Mutating an antibody Fv against phosphocarrier protein HPr

The target is phosphocarrier protein HPr from Planctomycetota: MNEQIVRRIVVITNEQGLHARPAQLMARLALQFESIIDLVRDNQRVDAKSILHMLTLGADQGTELIIEAKGPDAEEALDALVRLVESEFESNETMSQEKSG

Starting Fv, with heavy (HC) and light (LC) chains each numbered sequentially: VH: EVQLVQSGAEVKKPGESLKISCKGSGYDALFYRIGWVRQMPGKGLEWMGYIIPLVSLKRYSEKFKVQVTISADKSISTAYLQWSSLKASDTAMYYCARTVRSRDSSFILDVWGQGTLVTVSS VL: DIVMTQTPLSLSVTPGQPASISCRSSQSLLNEDGHNLLHWYLQKPGQSPQLLIYEASNRFSGVPDRFSGSGSGTDFTLKISRVEAEDVGVYYCMQNMNGLPTFGQGTKVEIK

Predicted structure:
């Protein structure tokens, strides 16, 4: 009721779409924010903090998604997640393996 | 074991540039914020700002927004704090700290670096 | 910025006696989920700060049970039931409401 919802439209551009590694990156990044964050495709809405929920979207290359955030850090959360999508999830289809993990 | 290891103590003159580092190990550094905390000699802790290394998103406290640059090199799990022109008033201990989400959504500083003492004097 | 005010700023304690430190915030730290975003840190002499208590009352891993936290909203208390020599140092409260942390001024605890 006294919440402000912010939203951004993004397009999945990496070849394999929102598969396990991109979903992990999105979920782990989203978990750094207090806000409630949803991904919306058509009438399907899933929790961006859940890898399994995001995989149910079937978001292939070319899919338009809406990222919605509500909470005290919602704009920052959107900025971060949009940056991740626009970088094609650190691209070259998961060659982003960081040895620190 | 989770560790944050900072670069060594620095003695500099006013007007010089400086970049100090904070290297993370023992965890997946891409998925945690790294914050910076200043402690002036004999004084308390001051929050400076943080970086989200995965996407290079930064947020500064208003006091430090113009005075320092926070950055990261995610390929080597390292965050940086940088001055383009040091002042004597920058003399302080500087800590980096990792944020972790508590089970109830709170963000805490659970792992701290050992600190980097920066001394700026003529 | 949310201002955090600690009292007292200095505390001298006989070993084995209790100690109590108060922290007050300029606005409520209770979030919509019912959690208080107030945390306590200890900086021992010559060391980095370490987390003691998170979300007002939860002890961090490895923290002895003589440390306890209480309070809600704007008023919070850290208690040490029986002060030991290794408990000396400066205690800080910190809030992280809205992702912008601020610390209290610190409370120095010494053994007399």
């Amino acid at each position: 009721m006294n919440e402000q919802i912010v939203r951004r439209i993004v397009v999945i551009t990496n070849e394999q779409g929102l598969h396990a590694r991109p979903a992990q990156l999105m979920a782990r990044l989203a978990l750094q924010f207090e806000s409630i964050i949803d991904l919306v495709r058509d009438n399907q809405r899933v929790d961006a903090k859940s890898i399994l929920h995001m995989l149910t979207l079937g978001a292939d290359q070319g899919t338009e998604l809406i990222i919605e955030a509500k909470g005290p850090d919602a704009e920052e959360a959107l900025d971060a997640l949009v940056r991740l999508v626009e970088s094609e999830f650190e691209s070259n289809e998961t060659m982003s393996q960081e040895k620190s993990g | 074991e989770v560790q944050l290891v900072q670069s060594g103590a620095e003695v500099k003159k006013p007007g010089e540039s400086l970049k100090i580092s904070c290297k993370g190990s023992g965890y997946d550094a891409l998925f945690y914020r790294i914050g910076w905390v200043r402690q002036m000699p004999g004084k308390g802790l001051e929050w400076m700002g943080y970086i989200i290394p995965l996407v290079s998103l930064k947020r500064y406290s208003e006091k430090f927004k113009v005075q320092v640059t926070i950055s990261a090199d995610k390929s080597i799990s390292t965050a940086y704090l940088q001055w383009s022109s040091l002042k004597a008033s920058d003399t302080a201990m500087y800590y980096c700290a990792r944020t972790v989400r508590s089970r109830d959504s709170s963000f805490i500083l659970d792992v701290w670096g050992q600190g980097t003492l920066v001394t700026v004097s003529s | 910025d949310i201002v955090m005010t600690q009292t007292p700023l200095s505390l001298s304690v006989t070993p084995g006696q209790p100690a109590s430190i108060s922290c007050r915030s300029s606005q409520s730290l209770l979030n919509e989920d019912g959690h208080n975003l107030l945390h306590w840190y200890l900086q021992k002499p010559g060391q980095s700060p370490q987390l003691l208590i998170y979300e007002a009352s939860n002890r961090f891993s490895g923290v002895p049970d003589r440390f306890s936290g209480s309070g809600s909203g704007t008023d919070f208390t850290l208690k040490i039931s029986r002060v030991e020599a290794e408990d000396v140092g400066v205690y800080y409260c910190m809030q992280n409401m809205n992702g912008l942390p601020t610390f209290g001024q610190g409370t120095k605890v010494e053994i007399k």

All structures and binding effects are computed, not measured, and may be mistaken.

Step 1. Q: HC Tyr27 has no stable target contact, while HC Leu57 lies against target Glu76, Asp79 and Arg83. What does HC Tyr27Thr+Leu57Phe do?
A: Predicted affinity is far lower, so the starting design remains the reference. The complex cannot be modelled reliably. A rigid ring may fit poorly against this target helix, but neither mutation is tested alone.

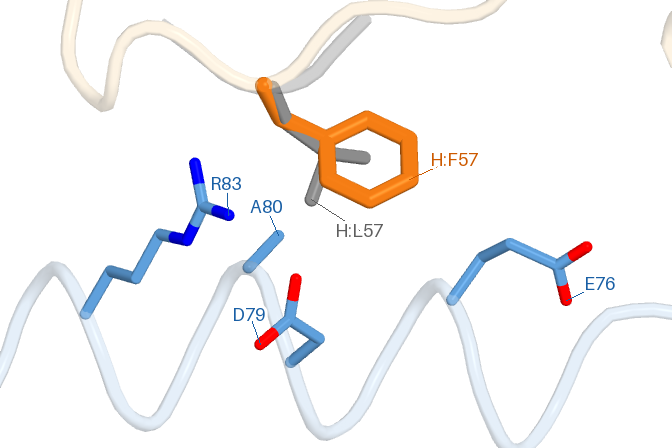
HC Leu57Phe (old side chain gray, new orange) with target Glu76, Asp79, Ala80 and Arg83 (blue). The close-ups each come from a single predicted structure, whose polar contacts are dashed; the text counts only contacts that most of the models share.

Step 2. Q: HC Leu30 only grazes target Gln32. How does HC Leu30Phe fare?
A: It is predicted to be deleterious and is dropped. No dependable binding position emerges, and the faint original contact does not explain why.

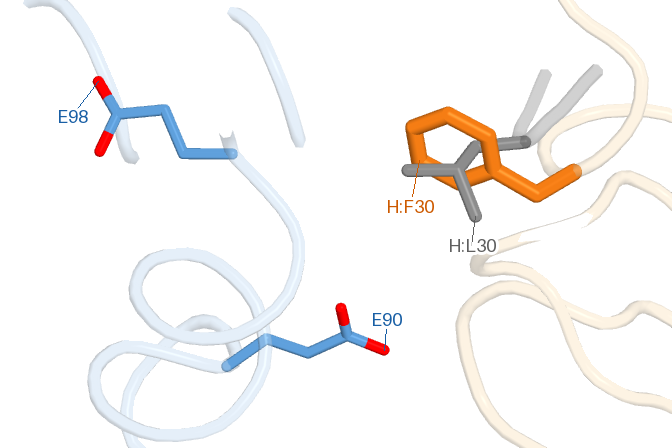
HC Leu30Phe with target Glu90 and Glu98.

Step 3. Q: LC His35 makes no lasting target contact. What follows from LC His35Asn?
A: The mutation is predicted to be neutral, and the reference stays. Asparagine also leaves the target alone, which probably explains the result, although HC Leu57 loses contact with target Glu76.

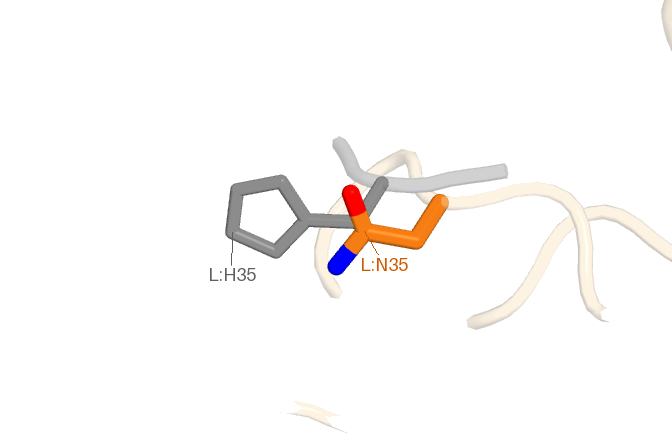
LC His35Asn, with no target residue close enough to show.

Step 4. Q: HC Arg33 hydrogen-bonds to the backbone of target Gln32. What is the effect of HC Arg33Asp?
A: It is predicted to be strongly deleterious and is discarded. The binding geometry becomes uncertain. Aspartate cannot donate that hydrogen bond, and nearby target Asp73 may repel it.

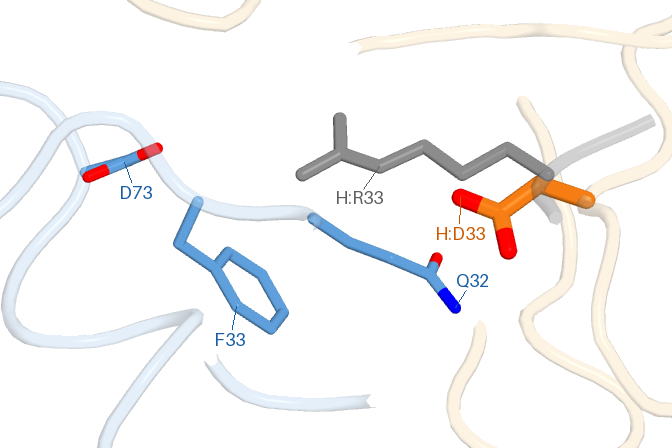
HC Arg33Asp with target Gln32, Phe33 and Asp73.

Step 5. Q: HC Tyr27 lacks a steady partner, and HC Arg101 sits near target Lys49, another positive charge. What happens with HC Tyr27Asp+Arg101Tyr?
A: Predicted affinity is higher, and this becomes the reference. The binder shifts, with HC Tyr101 resting on target Glu34 and HC Asp27 brushing target Arg28. HC Asp28 gains a salt bridge to that arginine, while HC Phe31 and Arg33 gain packing against target Leu29 and Phe33, respectively. Some contacts go, including the salt bridge from HC Arg59 to target Glu76. Better charge matching is a plausible cause, though the credit cannot be divided.

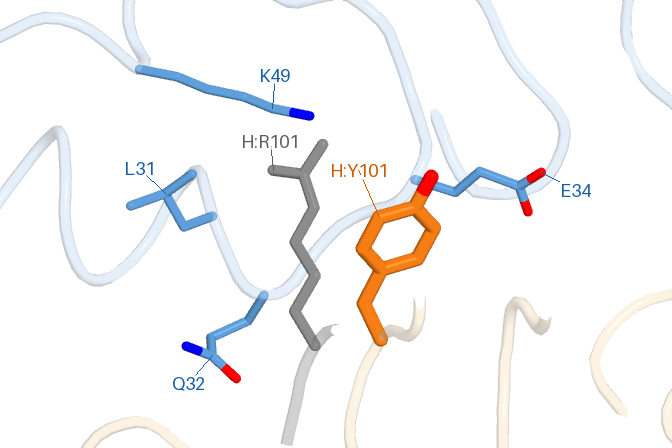
HC Arg101Tyr with target Leu31, Gln32, Glu34 and Lys49.

Step 6. Q: HC Tyr101, in CDR-H3, rests on target Glu34. How does HC Tyr101Val compare?
A: Predicted affinity is lower, so tyrosine stays. Valine only skims target Leu31 and Gln32, and seems too short to replace the ring's broad contact.

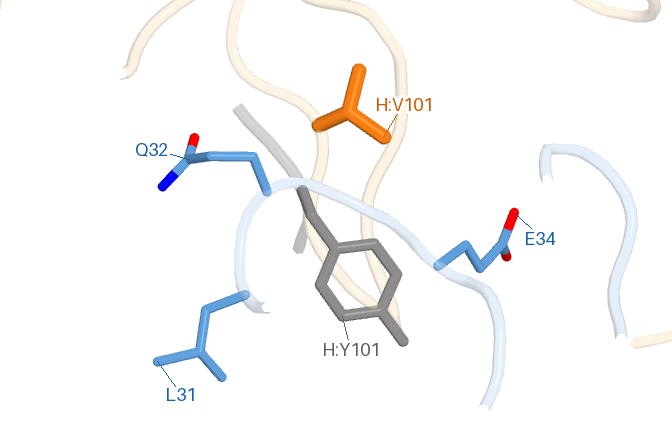
HC Tyr101Val with target Leu31, Gln32 and Glu34.

Step 7. Q: LC Glu32 lies against the like-charged target Glu3, and LC His35 has no stable contact. What does LC Glu32Ser+His35Lys do?
A: The pair is predicted to be deleterious and is not kept. The binder shifts, and neither new residue engages the target steadily. Lost packing or the added lysine may outweigh any relief from repulsion.

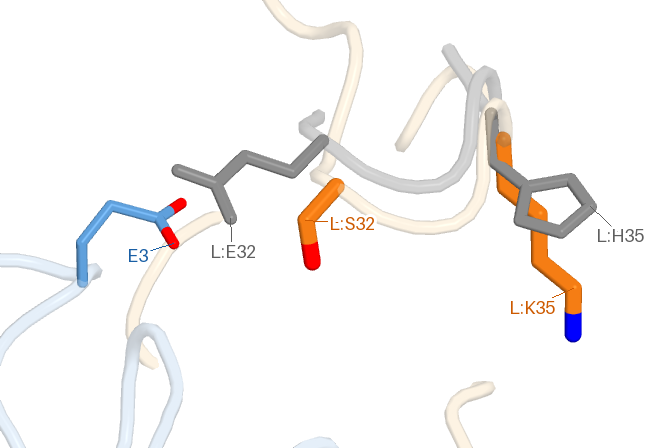
LC Glu32Ser+His35Lys with target Glu3, the old binder overlaid on the new pose.

Step 8. Q: HC Arg33 now bonds to the target's Gln32 backbone, touches its Phe33 and forms salt bridges with its Asp73 and Glu76. LC Glu32 still meets target Glu3. What comes of HC Arg33Leu + LC Glu32Ser?
A: Predicted affinity is much lower, and the reference stands. No trustworthy complex emerges. Leucine can replace neither the hydrogen bond nor the salt bridges, a likely cause, although the LC mutation may contribute.

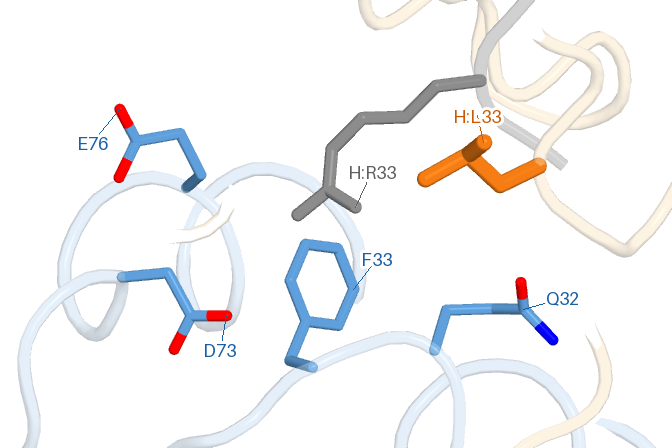
HC Arg33Leu with target Gln32, Phe33, Asp73 and Glu76.

Step 9. Q: HC Ser106, in CDR-H3, just reaches target Glu34. How does HC Ser106Lys fare?
A: It is predicted to be beneficial and joins the reference. Lysine lies along target Glu34 and forms a salt bridge with it, so its length and positive charge probably both suit this acidic loop residue.

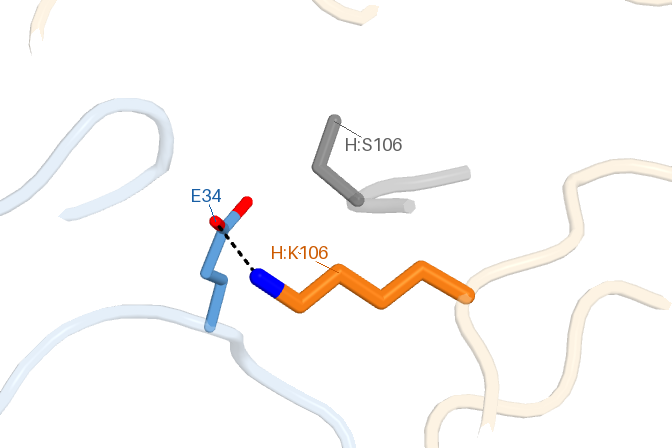
HC Ser106Lys with target Glu34, the old binder overlaid on the new pose.

Step 10. Q: HC Asp28 forms a salt bridge with target Arg28, and LC Glu32 sits near target Glu3. What follows from HC Asp28Ile + LC Glu32Asp?
A: The pair is dropped, as predicted affinity is far lower. Isoleucine finds no steady partner, and the new aspartate grazes target Met1. HC Arg33 and Ile52 also lose their packing against target Phe33, and HC Arg33 its bridge to target Asp73. These lost contacts plausibly explain the decline, but neither mutation is isolated.

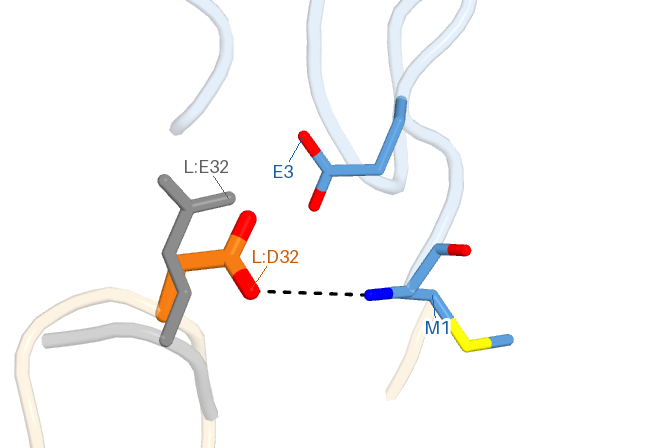
LC Glu32Asp with target Met1 and Glu3, the old binder overlaid on the new pose.

Step 11. Q: HC Phe31 covers target Leu25, Arg28 and Leu29, while HC Arg33 engages target Gln32, Phe33, Asp73 and Glu76. What does HC Phe31Lys+Arg33Glu do?
A: It is predicted to be strongly deleterious and is rejected. The binder cannot be placed with confidence. Both mutations could hurt: lysine brings positive charge to leucines and an arginine, and glutamate faces two acids.

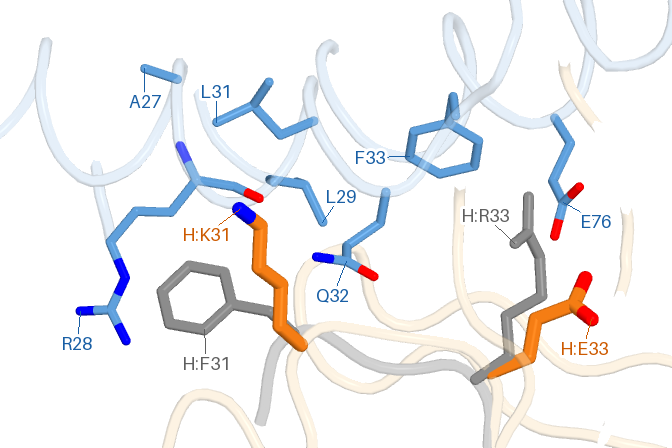
HC Phe31Lys+Arg33Glu overlaid on the earlier pose, with target residues including Arg28, Leu29, Gln32, Phe33 and Glu76.

Step 12. Q: Neither HC Ile34 in CDR-H1 nor HC Ser105 in CDR-H3 touches the target consistently. What happens with HC Ile34Met+Ser105Thr?
A: Predicted affinity is higher, and both mutations enter the reference. The new residues also lack steady target contacts, so contacts do not explain the gain. An effect on loop shape is possible.

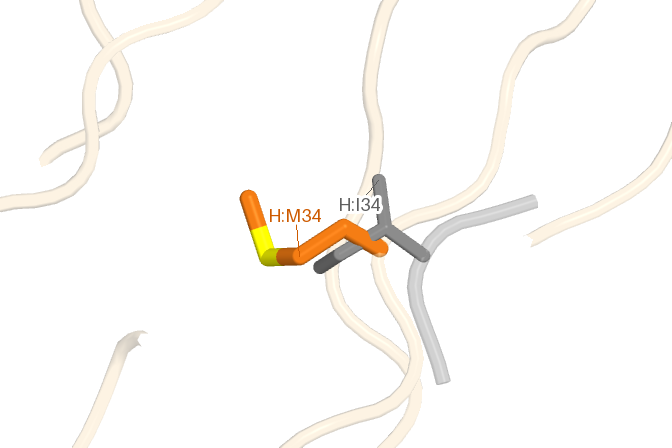
HC Ile34Met, with no target residue close enough to show.

Step 13. Q: LC Glu32 now brushes target Met1 and Asn2. What is the effect of LC Glu32Phe?
A: It is predicted to be strongly deleterious, so glutamate stays. The ring settles against target Gly71 and Pro72. Target Glu76 loses its bonds to HC Arg33 and Tyr50 and pairs with HC Arg59 instead. The new contacts apparently cannot make up for those lost.

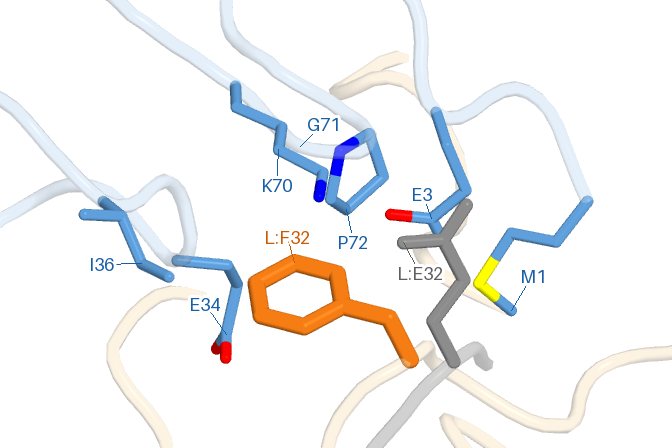
LC Glu32Phe with target residues including Met1, Glu3, Gly71 and Pro72, the old binder overlaid on the new pose.

Step 14. Q: HC Ile52 presses against target Phe33, and HC Lys106 pairs with target Glu34. How does HC Ile52Arg+Lys106Asn compare?
A: Predicted affinity is much lower, leaving the reference unchanged. The modelled complex is unreliable. Arginine may bury a charge at a hydrophobic contact, while neutral asparagine cannot keep the salt bridge.

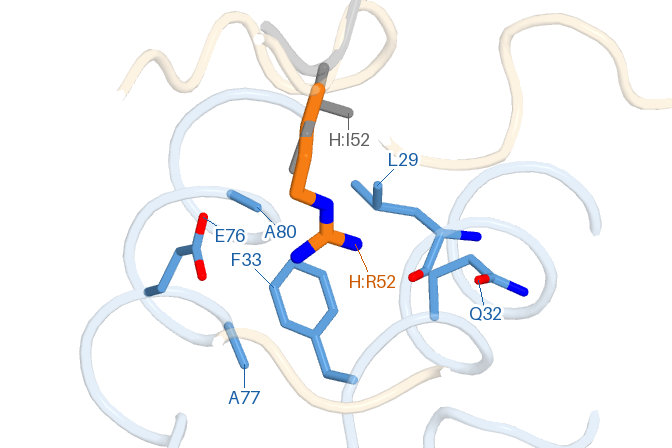
HC Ile52Arg overlaid on the earlier pose, with target residues including Leu29, Phe33, Glu76 and Ala80.

Step 15. Q: In CDR-H2, HC Leu54 contacts target Leu29 and Leu84, and HC Leu57 contacts target Glu76, Asp79, Ala80 and Arg83. What comes of HC Leu54Ile+Leu57Tyr?
A: The pair is predicted to be strongly deleterious, and both leucines stay. Isoleucine loses target Leu84, tyrosine loses target Ala80, and HC Tyr50 no longer packs against target Glu76. This helical surface seems sensitive to side-chain shape, though either mutation could be responsible.

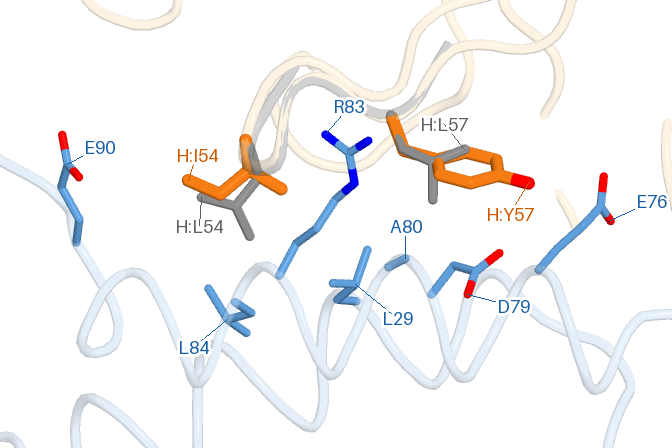
HC Leu54Ile+Leu57Tyr with target residues including Leu29, Glu76, Ala80, Arg83 and Leu84.

Step 16. Q: HC Arg33 contacts target Phe33 and the Gln32 backbone, and forms a salt bridge with target Glu76. What does HC Arg33Glu do alone?
A: Predicted affinity is far lower, and arginine is retained. No convincing binding position is found. Glutamate fails as the shorter aspartate does, suggesting a need for positive charge and hydrogen-bond donors.

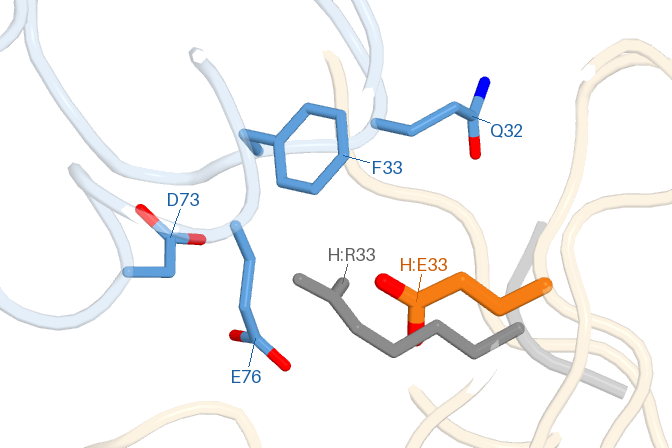
HC Arg33Glu with target Gln32, Phe33, Asp73 and Glu76.

The best design, from step 12, carries HC Tyr27Asp+Ile34Met+Arg101Tyr+Ser105Thr+Ser106Lys and has far higher predicted affinity than the start: VH: EVQLVQSGAEVKKPGESLKISCKGSGDDALFYRMGWVRQMPGKGLEWMGYIIPLVSLKRYSEKFKVQVTISADKSISTAYLQWSSLKASDTAMYYCARTVYSRDTKFILDVWGQGTLVTVSS VL: DIVMTQTPLSLSVTPGQPASISCRSSQSLLNEDGHNLLHWYLQKPGQSPQLLIYEASNRFSGVPDRFSGSGSGTDFTLKISRVEAEDVGVYYCMQNMNGLPTFGQGTKVEIK

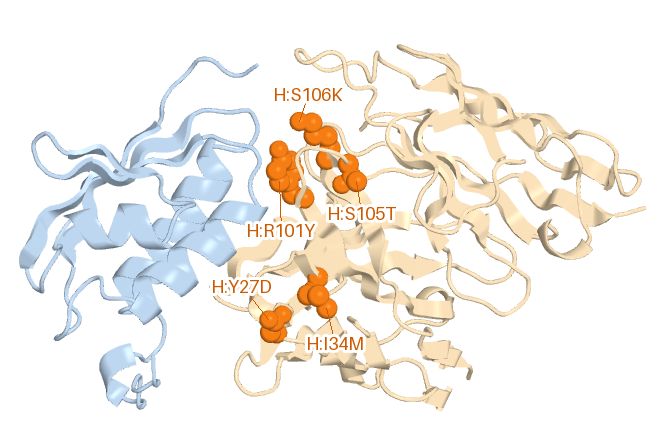
The final complex, with the target pale blue, the binder pale orange and mutated side chains as orange spheres.

The predictions favor a heavy-chain interface with matched charges around a hydrophobic center. HC Phe31, Ile52, Leu54, Val55 and Leu57 supply nonpolar side chains for target Leu25, Leu29, Phe33, Ala80 and Leu84. Arginine at HC 33 is the best-supported preference, bonding to the target's Gln32 backbone and joining HC Tyr50 at target Glu76. HC Asp27 and Asp28 pair with target Arg28, and HC Lys74 with target Glu90. Near target Glu34, the predictions favor tyrosine at HC 101 and lysine at HC 106.

They disfavor acids at HC 33, valine at HC 101, and phenylalanine at HC 30 or LC 32. Paired mutations also caution, less directly, against charges at HC 31 or 52, removing HC Asp28, and reshaping the leucines at HC 54 and 57.